Designing a small protein binder for NLRC4

The target is isoform 4 of NLR family CARD domain-containing protein 4 (NLRC4), from Boreoeutheria.

Target sequence: MNFIKDNSRALIQRMGMTVIKQITDDLFVWNVLNREEVNIICCEKVEQDAARGIIHMILKKGSESCNLFLKSLKEWNYPLFQDLNGQSLLTA

Starting binder: SMEEYMRRFFREVIRLSRDLRRIKRELRRSGDPEVTSTVRFMGMTYTLTEEKVDVARRVVARRVEKYRRQGYLTEREARELLRRLERVARA

Predicted structure:
Amino acid sequence: MNFIKDNSRALIQRMGMTVIKQITDDLFVWNVLNREEVNIICCEKVEQDAARGIIHMILKKGSESCNLFLKSLKEWNYPLFQDLNGQSLLTA
Amino acid sequence: SMEEYMRRFFREVIRLSRDLRRIKRELRRSGDPEVTSTVRFMGMTYTLTEEKVDVARRVVARRVEKYRRQGYLTEREARELLRRLERVARA
């Protein structure tokens, strides 16, 4: 949960639309997102709006949902996760 | 090892393709869009409605393409797995 809160701006700017859609599918299959939420994300034309939407949804859903988001992020954009996680380790 | 992981992945996709086709037919036969069935894949359990069967197919197909691009699957192997996964879409 804190990782996503601390890096939300970077995630919104850097995830990319392809990765967002891949993560959305994972979260749908894992029952984190319902059909309405998936439709909201998938209808966004601007990738930053889609990313903002998914980030805000998972933060409201609690730590288990955030952990599943991170699992999916590691699968589809491990370099981004690694970069942001390395920054956190250096500042801690 | 990566060799052992990729052998497992290949087997698991073949099994998943068969399982998804079977449960898609079962879920359609039920006529209730909220009925679920389960499949296992690479150590995880997926609880799927009929709608989610195609999403699960898509998720795995994307991973097959990723491994092909990374060189962990040959073009022939990737084509075989993708062909099997496409049969799920037609079921």

All structures and effects described here are computed predictions, not experimental measurements.

1. What happens with K52Q and R63K in the binder's second helix? K52 rests against the target's F28 and hydrogen-bonds to its backbone and to N31, while R63 forms a salt bridge with the target's E75 and lies against W76. Prediction: This mutant ranks far better and becomes the best design so far. Both new residues keep the old contacts, and the binder's R62 now also reaches W76. Such similar contacts do not explain so large a gain, and neither replacement can be credited alone.

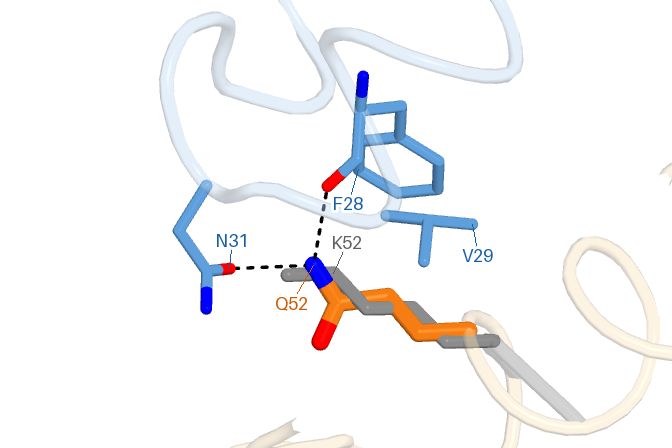
K52Q near the target's F28, V29 and N31, with the old side chain in gray, the new one in orange and target residues in blue. Throughout, dashed lines are the polar contacts of just the one model drawn; some don't hold up in repeat predictions, and the text doesn't count them.

2. How do V55I and V59Q fare together? In the second helix, V55 sits against the target's D25, F28 and V29, and V59 touches D25. Prediction: The pair is predicted to weaken binding and is dropped. I55 keeps the same neighbors, while Q59 adds hydrogen bonds to the target's D26 and the backbone of Q22. These bonds may not repay the cost of taking a polar amide out of water, or isoleucine may crowd position 55.

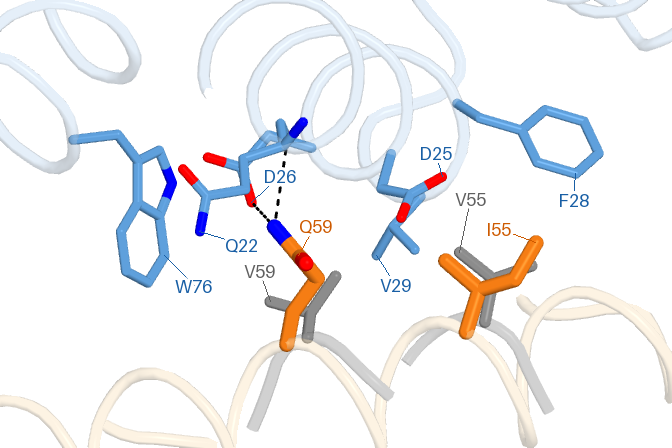
V55I and V59Q among the target's Q22, D25, D26, F28 and V29.

3. What about E51F with K66E? Near one end of the second helix, E51 touches the target's F28 and forms a salt bridge with R35. Near the other, K66 bonds to both the side chain and backbone of the target's E75 and touches W76. Prediction: The mutant ranks far worse and is discarded. No reliable bound arrangement emerges, plausibly because neither salt bridge can form and E66 would face another acid.

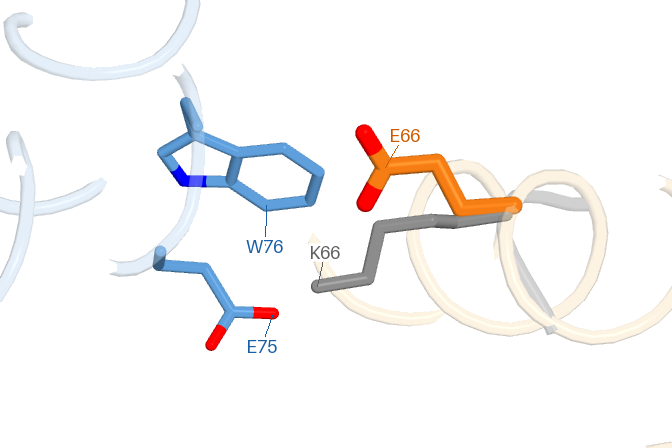
K66E laid onto the earlier design's pose, beside the target's E75 and W76.

4. What do E51D and K63E do? E51 pairs with the target's R35 and touches F28, while K63 pairs with E75 and touches W76. Prediction: They are expected to reduce affinity sharply, so neither is kept. The shorter D51 still pairs with R35 but loses F28, and E63 puts a negative charge beside E75. Repulsion and lost packing could both contribute.

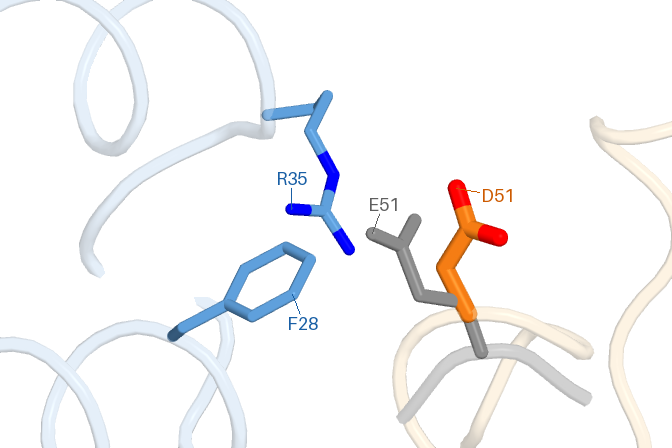
E51D with the target's F28 and R35.

5. How does the binder respond to Q52V and A56R? Q52 lies against the target's F28 and hydrogen-bonds to its backbone and to N31. A56, one helical turn along, only grazes the target's V29. Prediction: The result ranks far worse and is set aside. The binder cannot be placed on the target with confidence. Valine's side chain cannot make glutamine's hydrogen bonds, and a long, charged arginine may be a poor neighbor for nonpolar V29.

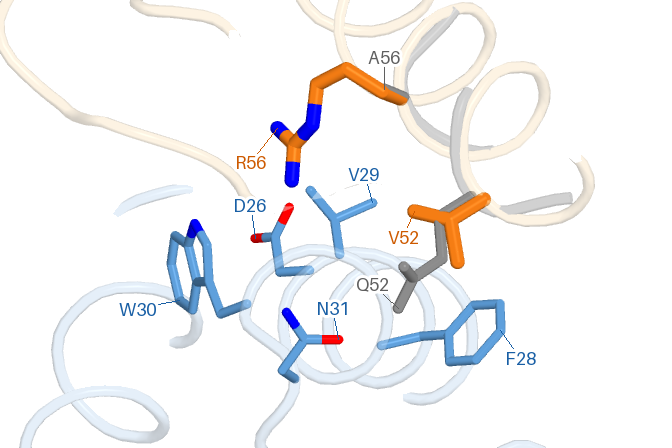
Q52V and A56R laid onto the earlier design's pose, near the target's F28, V29, W30 and N31.

6. What is the effect of R62K alone? R62, in the second helix, touches the target's Q22 and W76 and forms a salt bridge with D25. Prediction: The replacement is predicted to be harmless but no real help, and R62 stays. Lysine retains only the W76 contact, which suggests that the links to Q22 and D25 contribute little.

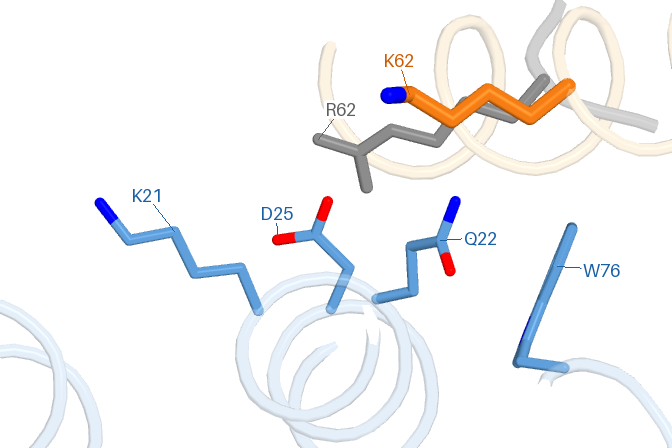
R62K near the target's Q22, D25 and W76.

7. What comes of the aromatic replacements A56F and K63Y? A56 hardly reaches the target's V29, while K63 pairs with E75 and rests on W76. Prediction: This mutant ranks worse and is not carried forward. F56 makes fuller contact with V29, and Y63 lies against E75 and W76 without a salt bridge. The lost charge pair is the likelier cause, though the two effects are not separated.

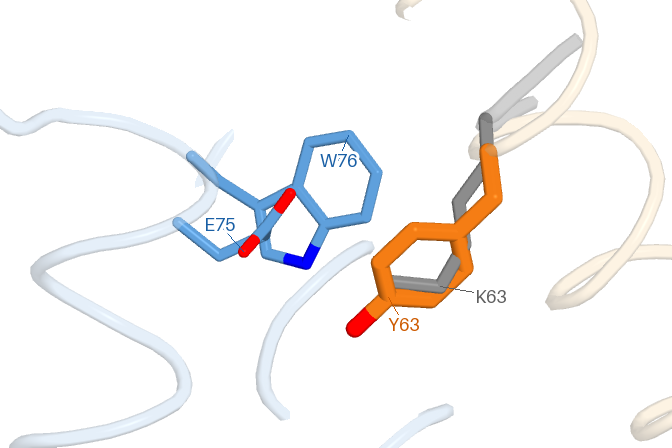
K63Y beside the target's E75 and W76.

8. What does V59I do? The binder's V59 touches the target's D25. Prediction: It is predicted to strengthen binding, and the mutant becomes the best design so far. I59 keeps D25 and also reaches the target's V29. Its extra carbon probably fills a little more nonpolar space, without the polar group that glutamine brought in mutant 2.

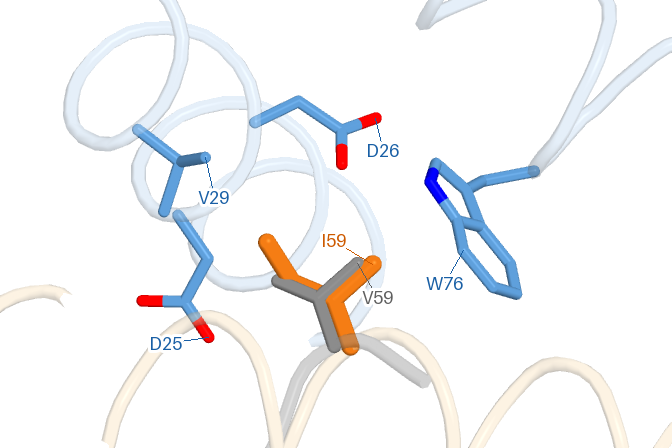
V59I near the target's D25, D26, V29 and W76.

9. How do L48N and E51D combine? L48, in the binder's second strand, just brushes the target's V29, while E51 contacts F28 and R35. Prediction: The pair is predicted to be very harmful and is dropped. N48 has no lasting target contact, and D51 keeps the R35 salt bridge but again loses F28. The binder's M44 gains contact with the target's W30 and K71, while its T47 loses a backbone hydrogen bond to N31. Aspartate may be too short, or losing leucine may unsettle the binder itself.

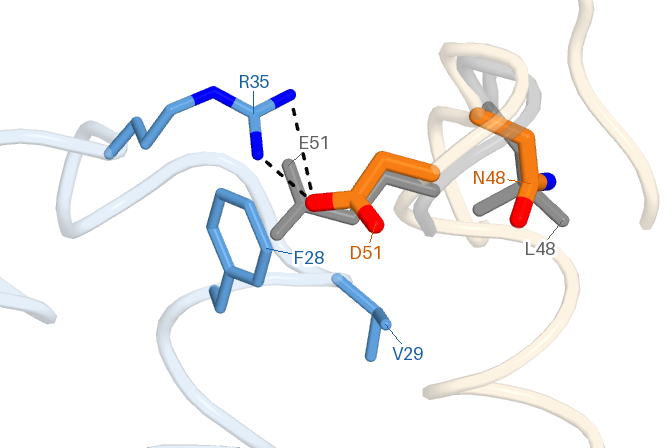
E51D and L48N with the target's F28, V29 and R35.

10. What happens with Q52H and R62Y? Q52 hydrogen-bonds to the target's N31 and the backbone of F28. R62 pairs with D25 and touches Q22 and W76. Prediction: The mutant ranks worse, leaving the best design so far unchanged. H52 keeps its hold on F28 and adds V29 but loses N31, while Y62 keeps Q22 and W76 but loses the salt bridge. That bridge seemed dispensable in mutant 6, so the missing N31 bond or the fit of either ring is more suspect.

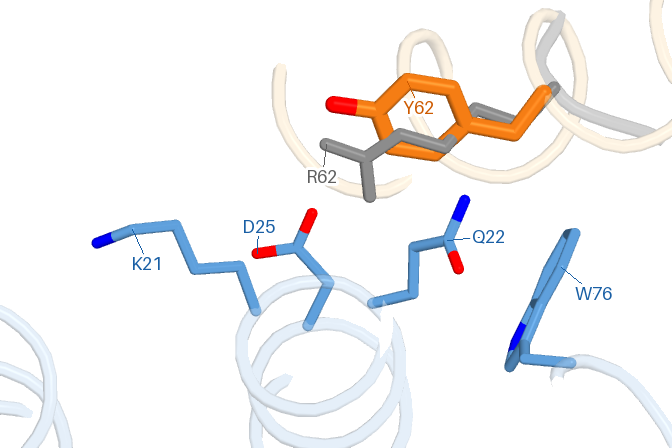
R62Y near the target's Q22, D25 and W76.

11. Does R40T make a difference? R40, in the binder's first strand, has no persistent contact with the target. Prediction: The ranking is essentially unchanged, and R40 is retained. Threonine makes no lasting contact either. The backbone bond from the binder's T47 to the target's N31 disappears, so its loss alone probably does not explain mutant 9.

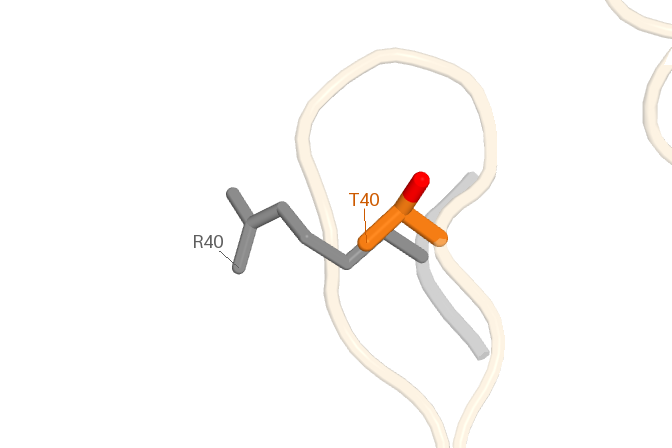
R40T, with no target residue close enough to be drawn.

12. What does K66Y do by itself? K66 forms a salt bridge with the target's E75 and a hydrogen bond to its backbone. Prediction: This replacement is expected to reduce affinity greatly and is rejected. The modelled complex has no dependable arrangement. Together with mutant 3, this suggests that a flexible, positive side chain at position 66 helps anchor the helix to E75.

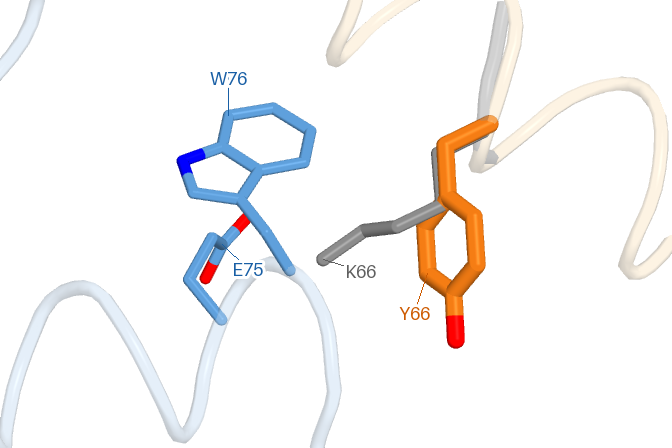
K66Y laid onto the earlier design's pose, beside the target's E75 and W76.

13. And K63W by itself? K63 pairs with the target's E75 and lies along W76. Prediction: The mutant ranks far worse, so lysine stays. Where the binder would sit becomes uncertain. Tryptophan adds bulk and, like glutamate and tyrosine before it, cannot form the salt bridge, which points to a need for positive charge here.

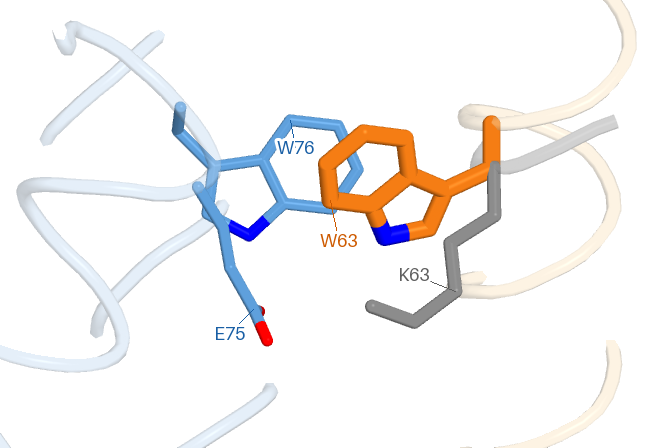
K63W with the target's E75 and W76.

14. What follows from E51F and V55F? E51 touches the target's F28 and pairs with R35, and V55 nestles against D25, F28 and V29. Prediction: The two are predicted to weaken binding considerably and are discarded. F51 touches F28 and R35 but has no charge to pair with, while F55 loses V29. The missing salt bridge may be responsible, or a ring may fit poorly where the compact valine sat.

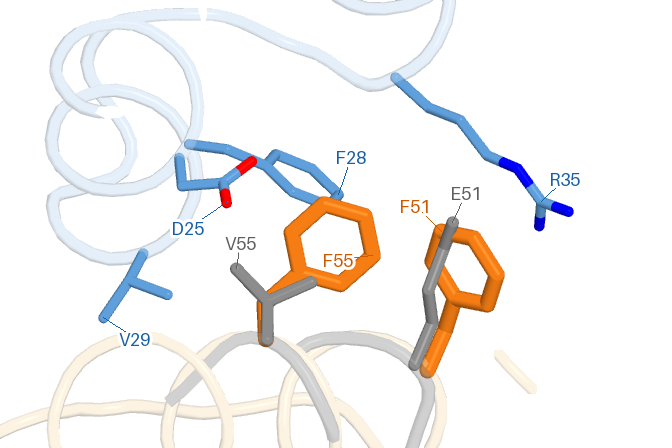
V55F and E51F among the target's D25, F28, V29 and R35.

15. How does L48I fare alongside E51D? L48 makes only glancing contact with the target's V29, and E51 engages F28 and R35. Prediction: This mutant ranks far worse and is not kept. I48 has no lasting contact, D51 only skims F28 and R35, and the binder's K66 loses its bond to the backbone of the target's E75. Aspartate has now done poorly with three different partners, suggesting that glutamate's length matters as well as its charge.

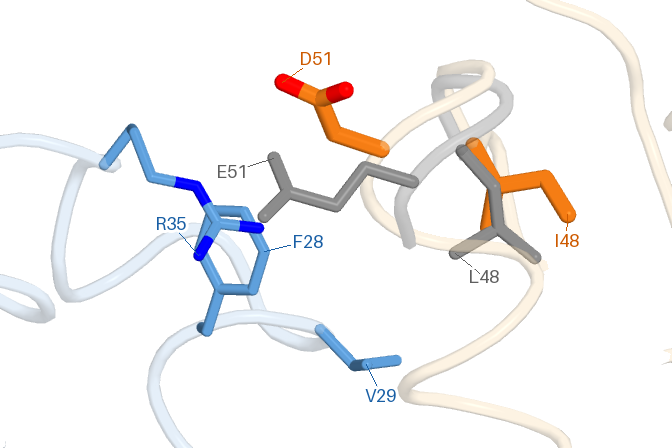
E51D and L48I near the target's F28, V29 and R35.

16. What about E51H with K66Y? E51 and K66 form salt bridges with the target's R35 and E75, respectively. Prediction: The combination is predicted to be very harmful and is dropped. No trustworthy complex is obtained. K66Y did this alone in mutant 12, so little can be learned about histidine at position 51.

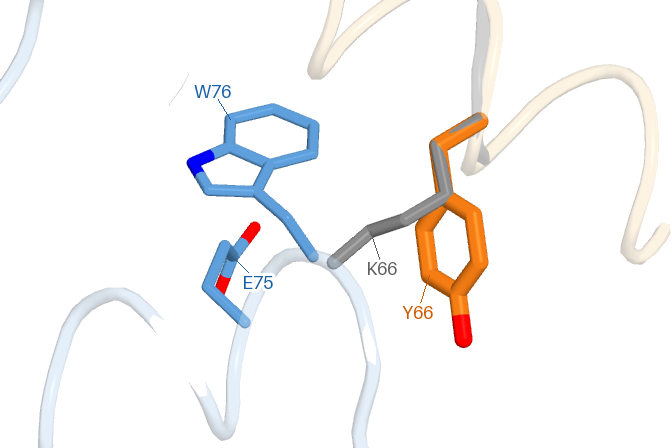
K66Y laid onto the earlier design's pose, near the target's E75 and W76.

17. What do A56F and Y67R do together? A56 only grazes the target's V29, and Y67, further along the second helix, has no regular target contact. Prediction: They are expected to enhance affinity, and this mutant becomes the best design so far. F56 settles against V29, R67 forms a new salt bridge with the target's E75, and the binder's M44 gains contact with W30. Either replacement could supply the gain, but the result supports the idea that K63Y was the problem in mutant 7.

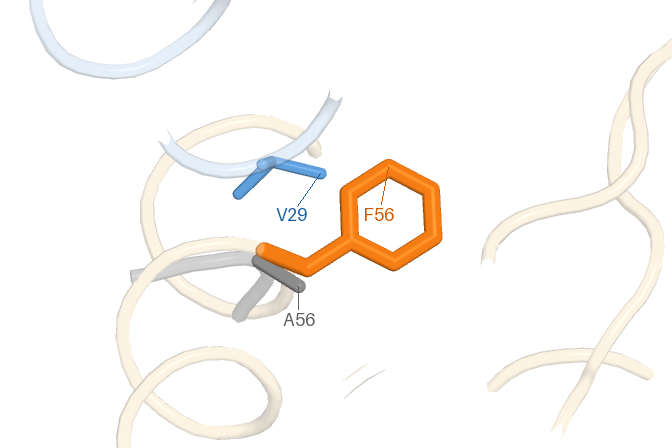
A56F beside the target's V29.

18. What is the effect of E51Q and V55H? E51 pairs with the target's R35 and touches F28, while V55 lies against D25, F28 and V29. Prediction: The mutant ranks far worse and is set aside. Its position on the target is unresolved. Glutamine keeps glutamate's length but not its charge, and histidine brings a polar ring to a largely nonpolar patch, so either could be responsible.

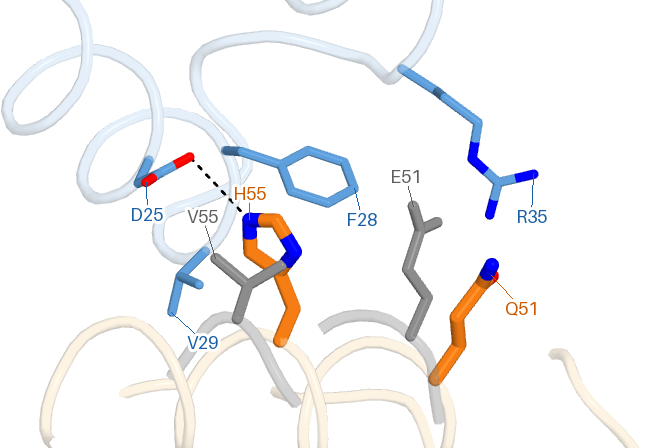
V55H and E51Q near the target's D25, F28, V29 and R35.

The best design overall is mutant 17, which carries K52Q, A56F, V59I, R63K and Y67R. It ranks far better than the starting binder, and its interface is predicted with confidence.

Final binder: SMEEYMRRFFREVIRLSRDLRRIKRELRRSGDPEVTSTVRFMGMTYTLTEEQVDVFRRIVARKVEKRRRQGYLTEREARELLRRLERVARA

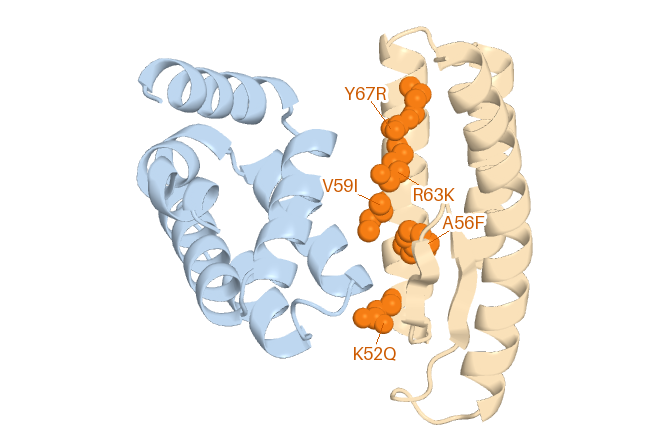
The final complex, with the target in pale blue, the binder in pale orange and the side chains that differ from the start as orange spheres.

For this target, the predictions favor a helix with a nonpolar middle and matching charges toward each end. In the middle, the binder's V55, F56 and I59 cover the target's V29, with V55 also touching F28. Isoleucine is preferred to valine at 59, while mutants with larger side chains at 55 all rank lower, though each carries another replacement. Alongside, the binder's R58 pairs with the target's D25, and its second strand meets W30 through M44 and Y46.

At one end, the predictions favor glutamate at binder position 51, long enough to touch the target's F28 and charged to pair with R35, and glutamine at 52 to hydrogen-bond with N31 and the F28 backbone. Neither position is tested alone. At the other end, they favor positive side chains around the target's E75: lysine at binder positions 63 and 66, probably helped by arginine at 67. Position 62 accepts arginine or lysine against the target's W76. The changes to avoid are aromatic or acidic residues at 63 and 66 and, with less certainty, a shorter or uncharged side chain at 51.